Tuning a nanobody against a DUF424 family protein

A glutamine on a β-strand marks this site on the DUF424 family protein from a Candidatus Woesearchaeota archaeon, with the starting nanobody's CDR3 gathered around it. Every structure and every effect on binding described here is computed rather than measured.

The target sequence is: MFYYKIHESHAGYLIAACDKSICGKTLKSKGLEFHVNPRFYKDKTASPTQMKKLLQIASSANLIGKDVVQLAVDLGLIDKENVIKIQGIPHAQVVVVQL

The starting nanobody is: EVQLVESGGGLVQAGGFLRLSCELRGSISDYDALAWFRQAPGKEREFVAGMNYDTYYAEFVKGRFTISRDNAKSTVYLQMSSLKPEDTAIYFCARSEFGSLVSIATYFQYWGRGTQVTVSS

Predicted starting complex, target first:
């Protein structure tokens, strides 16, 4: 299960999503610090099936968590080598191309 | 198209202060990730300070700089005090289109041209 929030801008929809288990945590690694801020990531919940559908219609996504990032990798939305890790937790920024 | 324009740089003596401004085209929201980076000659661009819902400073700042924003004016600020000669650099304003506040320059998609800060001893 995931938390997500849809952010609207003039450029389209950005989906911010995280694994439920890490929401609210601050991750630290090698001079990097990342707060999994509920104000940015937490509005609604989604099952893996629901999240797959959301990611396929989004313009872009901000994903933090082992499971949500793996889901995007499985969908072919990102290359595994372009994922960074913060305290061992994968983070990815995705542009969803509809080609 | 998002455009960022920095201002407020200049020549200042060590121990002095400056206030940098960055005006962004269009509205900004609380989740927008906005940051200041700097680059001295011959060095890589480095993170100085950034904010979205959270605020982060590089270790070298040590409480001397304060980042703030005025969303109504689409402006982000860097208040710099206790300036040192090693703070001499071009200062860049940056915005992440994904809302991520990570101290890595490649996480930011929109950049200003920069404003020169020169701190004399």
């Amino acid at each position: 299960m995931f938390y997500y929030k849809i952010h609207e801008s003039h450029a389209g929809y950005l989906i911010a999503a995280c694994d439920k288990s890490i929401c609210g945590k601050t991750l630290k690694s090698k001079g990097l610090e990342f707060h999994v801020n509920p104000r940015f990531y937490k509005d609604k919940t989604a099952s893996p099936t629901q999240m797959k559908k959301l990611l396929q219609i989004a313009s872009s996504a901000n994903l933090i968590g082992k499971d949500v990032v793996q889901l995007a990798v499985d969908l072919g939305l990102i290359d595994k080598e372009n994922v960074i890790k913060i305290q061992g937790i994968p983070h990815a920024q995705v542009v969803v191309v509809q080609l | 198209e998002v455009q960022l324009v920095e201002s407020g740089g200049g020549l200042v003596q060590a121990g002095g202060f400056l206030r940098l401004s960055c005006e962004l085209r269009g509205s900004i929201s609380d989740y927008d990730a906005l940051a200041w980076f700097r680059q001295a000659p011959g060095k890589e661009r480095e993170f100085v300070a950034g904010m979205n819902y959270d605020t982060y400073y590089a270790e070298f700042v040590k409480g001397r700089f304060t980042i703030s924003r005025d969303n109504a004016k689409s402006t982000v600020y860097l208040q710099m005090s206790s300036l040192k000669p090693e703070d001499t650099a071009i200062y860049f304003c940056a915005r992440s289109e994904f809302g991520s506040l990570v101290s890595i320059a490649t996480y930011f998609q929109y950049w200003g041209r920069g404003t020169q800060v020169t701190v004399s001893s």

Numbering is sequential along each chain, with no antibody scheme. The binder's CDR1 rests on target H7, L14 and F40, its CDR2 follows the target from E33 to F40, and its CDR3 covers target L32, F34, N62, H91 and that glutamine, Q93. Each trial mutates the reference, the best binder so far, and is compared with it.

Y53F/S103L is predicted to leave the binder holding the target far less tightly. Binder F53 lies against target R39 and F40 as the tyrosine did, while position 103, which grazed target G31 and L32, now grazes only L32. These small shifts do not explain the loss.

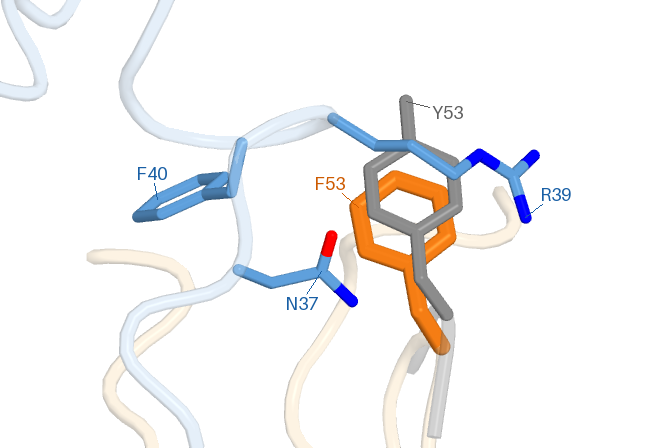
Y53F beside target N37, R39 and F40, with the old side chain gray, the new one orange and target residues blue. These views use one predicted model apiece and draw its polar contacts as dashes; a bond that most other predictions lack is treated as absent in the text.

Variant S29F behaves as an improved binder in the prediction and becomes the reference. The serine had no steady partner, whereas the ring lies along target E8, S9 and H10, and the backbone of binder S27 gains a hydrogen bond to H10. Covering this unused surface probably anchors CDR1.

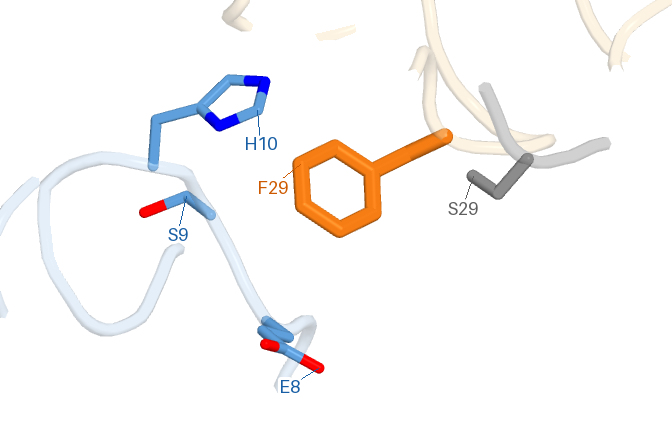
S29F beside target E8, S9 and H10.

For Y53F/Y107R, the prediction is a worse binder. Position 53 keeps its partners. Binder R107 still meets target I84 and Q93, hydrogen-bonds to H91 and adds a bond to the N82 backbone, but the tyrosine's packing on H91 goes. This trial cannot assign the loss to either mutation.

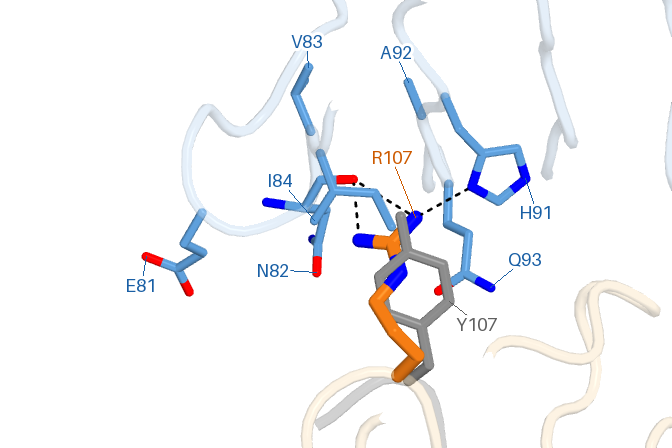
Y107R among target N82, I84, H91 and Q93.

Y107D is expected to loosen binding greatly. Aspartate keeps the bond to target H91 and touches Q93, but no longer reaches I84, so it is probably too short and polar here. Despite some new contacts elsewhere, binder S27, F29 and I104 also lose their hold on target H10, E8 and L32, respectively.

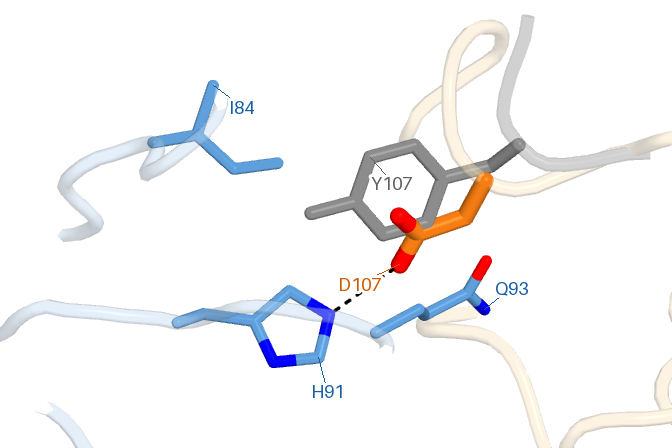
Y107D beside target I84, H91 and Q93.

Variant Y56H is modelled as equivalent to the reference and is not kept. Histidine rests on target E33 as tyrosine did, but lacks its hydrogen bond to the backbone of target H35, which suggests that bond is dispensable.

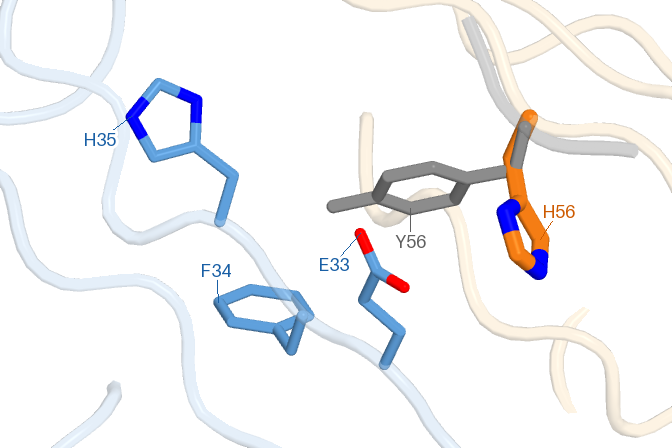
Y56H beside target E33, F34 and H35.

With Y53F/F98N, the computed result is a worse binder. Position 53 again keeps its contacts. Binder N98 retains the backbone bond to target N62 and touches Q93, but gives up the ring's contacts with S60 and V95. That lost packing may contribute, though it is not tested alone.

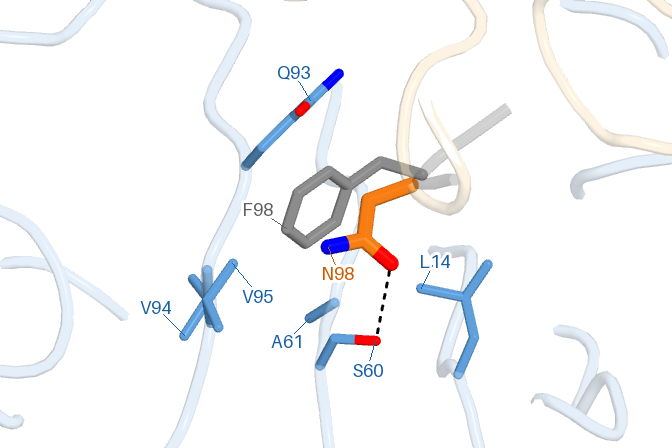
F98N among target S60, Q93 and V95.

Y56Q/S100T is predicted to tighten binding, and both mutations enter the reference. Binder Q56 trades the tyrosine's contacts for a hydrogen bond to the backbone of target E33. Binder T100 keeps serine's bonds to target N62 and Q93 and, with an extra methyl group, also presses on F34 and H91. Nearby, binder V102 picks up target L32. Either mutation could supply the gain.

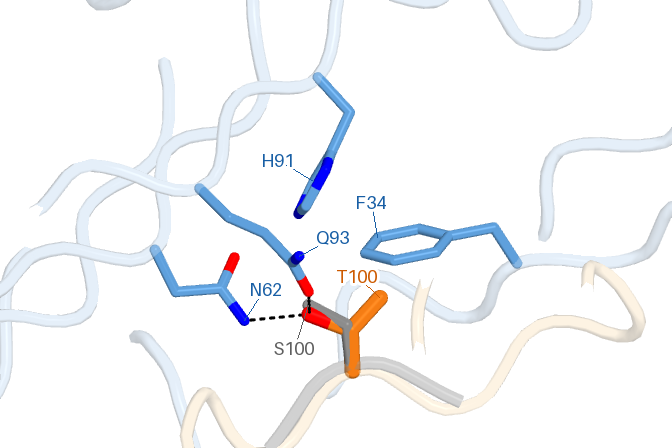
S100T among target F34, N62, H91 and Q93.

Variant Q56D/S96D/T100S/V102Y behaves as a severely compromised binder in the model. Binder D56 loses the bond to target E33, and D96, like the serine, only brushes target Q93. Binder S100 gains a bond to target H91 but sheds the threonine's packing. Binder Y102 spreads from target L32 onto E33, F34 and I86, yet this wider contact does not rescue the combination.

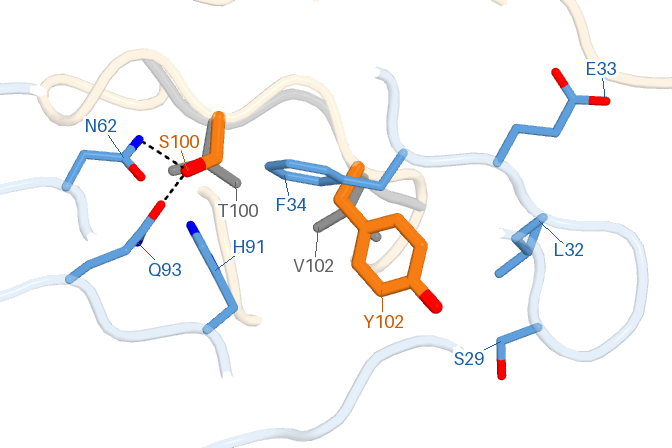
T100S and V102Y among target L32, F34, N62, H91 and Q93.

For Y31D/V102S, the prediction is a far worse binder, with no reliable placement on the target. In the reference, binder Y31 nestles against target H7, L14 and F40 and bonds to the E8 backbone, while binder V102 touches target L32. Small polar residues presumably suit these largely nonpolar patches poorly.

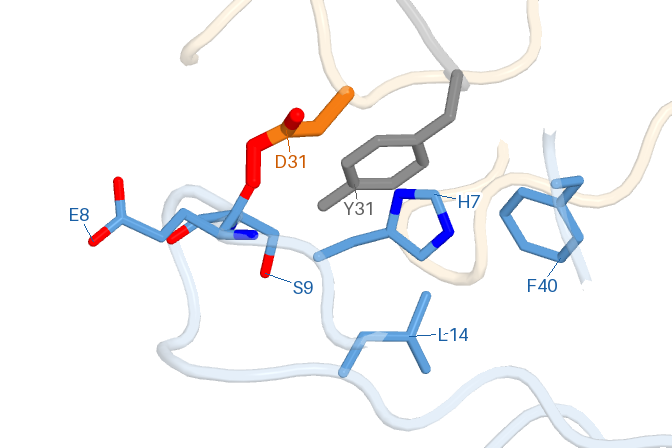
Y31D among target H7, E8, L14 and F40.

Y53F alone is expected to leave binding about as tight, so the tyrosine stays. Either ring lies on target R39 and F40, and the hydroxyl seems unnecessary. This casts suspicion on S103L and F98N in the earlier pairs, although the reference has since changed.

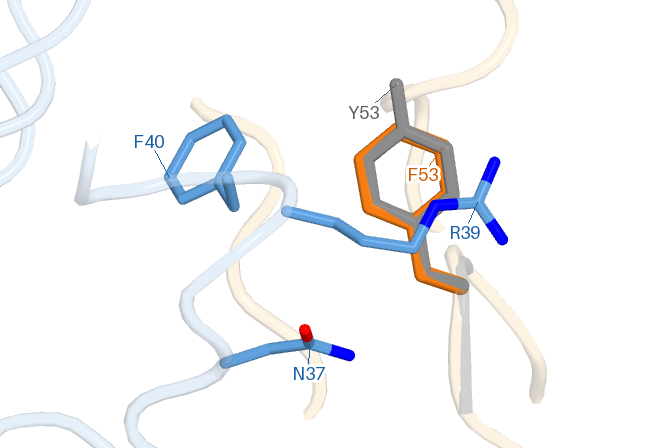
Y53F beside target N37, R39 and F40.

Variant D54G is computed to be a much poorer binder. The aspartate hydrogen-bonds to target H35 and N37 and leans on H35, while glycine holds neither. The bonds from binder S27 to target H10 and binder Y107 to target H91 also vanish, suggesting that this carboxylate steadies the whole pose.

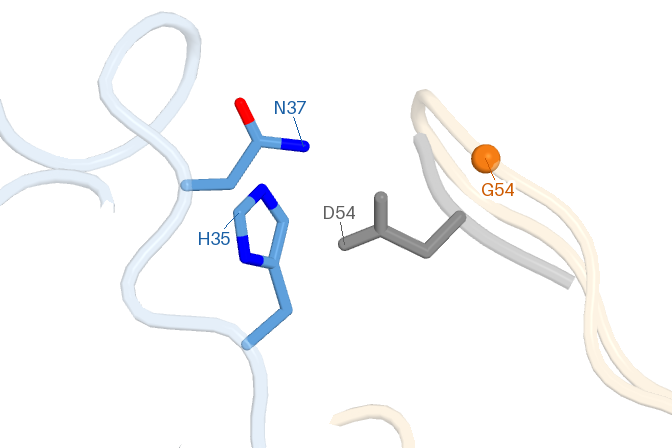
D54G beside target H35 and N37.

Y107R alone is predicted to be a neutral change and is not adopted. Arginine's long chain preserves contact with target I84 and Q93, which probably explains why it does better than aspartate. It bonds to target H91 and the N82 backbone, while binder T100 slips off target F34. Y53F and Y107R are thus each tolerated here, and the contacts do not explain their joint loss on the earlier reference.

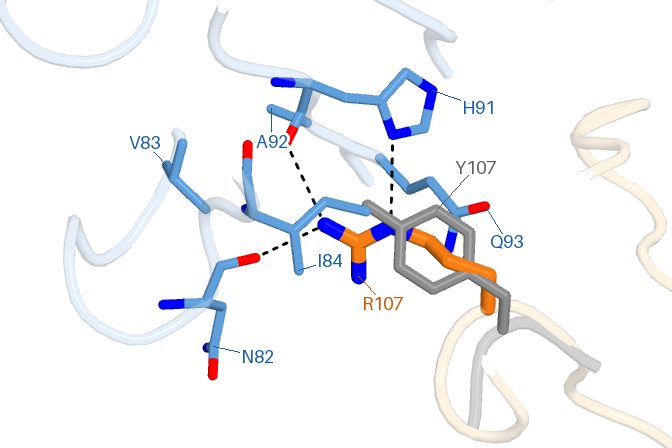
Y107R among target N82, I84, H91 and Q93.

I104L leaves modelled binding about as tight, and the reference stands. Both isomers rest on target L32, so this hydrophobic contact appears indifferent to where the side chain branches.

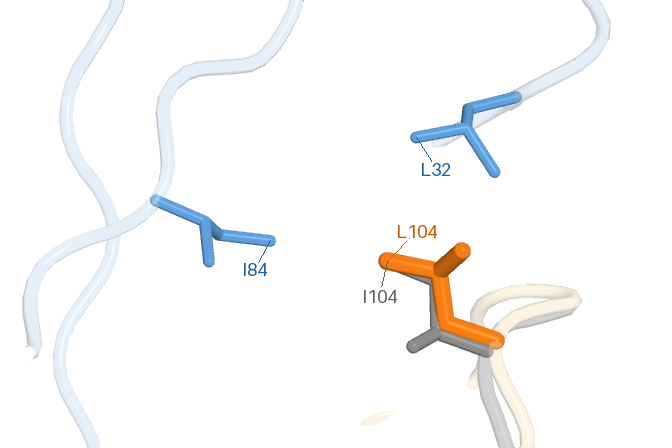
I104L beside target L32 and I84.

Variant S96D/F98T/V102I/Y107R is predicted to be an improved binder and becomes the reference. Binder D96 hydrogen-bonds to target Q93, which serine only brushed. Binder T98 gives up the ring's packing on target S60 and Q93 through V95, but keeps the backbone bond to N62, touches L14 and bonds to Q93. The larger binder I102 extends from target L32 to F34 and I86, although binder T100 loses F34. Binder R107 stays on target I84 and Q93, leaves H91, bonds to the N82 backbone and uses its own backbone to bond to Q93. A polar network around the glutamine with fuller hydrophobic packing beside it plausibly explains the gain, but no single mutation can be credited.

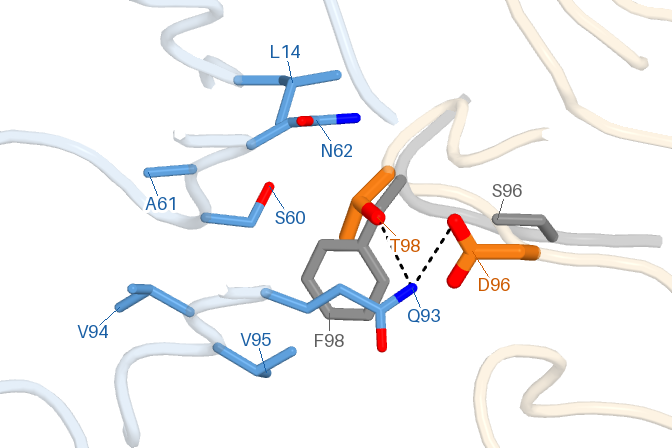
F98T and S96D among target L14, N62, Q93 and V95.

With D54T/R95Y/D96P/T98S, the computed result is a far worse binder without a trustworthy pose. The mutations replace binder D54, bonded to target H35 and N37, and binder D96 and T98, both bonded to target Q93. Binder R95 only grazed target H10. Disturbing both polar anchors could be enough, and proline may also reshape CDR3.

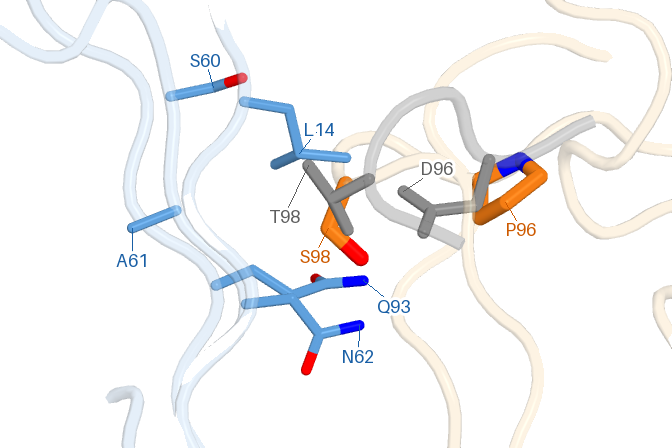
T98S and D96P laid onto the reference pose, beside target L14, N62 and Q93.

G99E/T100S/S103D/I104L is predicted to weaken binding greatly, again with no dependable pose. Binder G99 sat just within reach of target F40 and N62, where glutamate may not fit. Binder T100 held target N62, H91 and Q93, binder S103 bonded to the backbone of target G31, and binder I104 touched target L32. Since I104L was neutral alone, the other mutations are likelier causes.

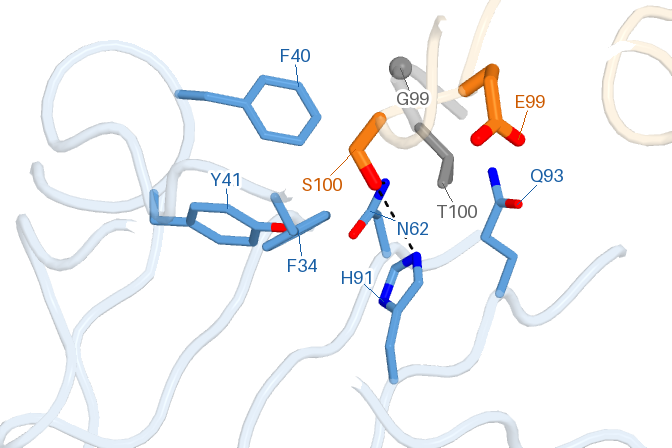
T100S and G99E among target F34, F40, N62, H91 and Q93.

The best design overall is S29F/Y56Q/S96D/F98T/S100T/V102I/Y107R, which has a confidently modelled interface and is predicted to bind far better than the start.

Its sequence is: EVQLVESGGGLVQAGGFLRLSCELRGSIFDYDALAWFRQAPGKEREFVAGMNYDTQYAEFVKGRFTISRDNAKSTVYLQMSSLKPEDTAIYFCARDETGTLISIATRFQYWGRGTQVTVSS

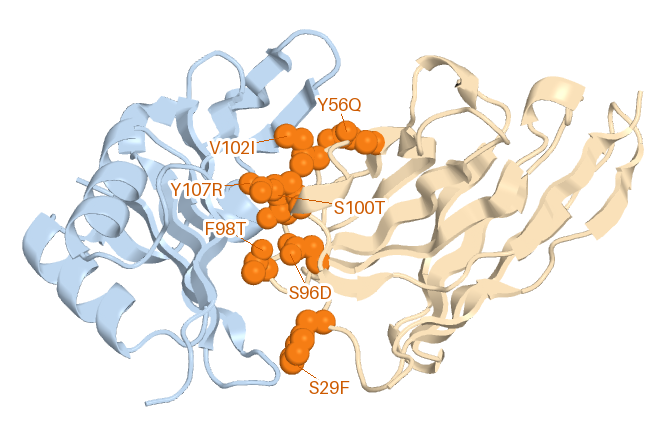
The final complex, with the target pale blue, the binder pale orange and side chains that differ from the start as orange spheres.

The predictions favor a binder with aromatic rings at 29, along target E8 to H10, at 31, on target H7, L14 and F40, and at 53, on target R39 and F40, together with an aspartate at 54 for target H35 and N37. Single mutations support binder F29 and D54 most directly. On the evidence of combined mutations, they also favor glutamine at 56 for the backbone of target E33, compact hydrogen-bonding residues at 96, 98 and 100 around target Q93 and N62, and isoleucine at 102 against target L32, F34 and I86. Binder position 104 accepts isoleucine or leucine, and 107 suits a side chain long enough to reach target I84. The predictions argue against glycine at 54 and aspartate at 107 and, less certainly, against small polar residues at 31 and 102, proline at 96, or larger side chains at 99 and 103.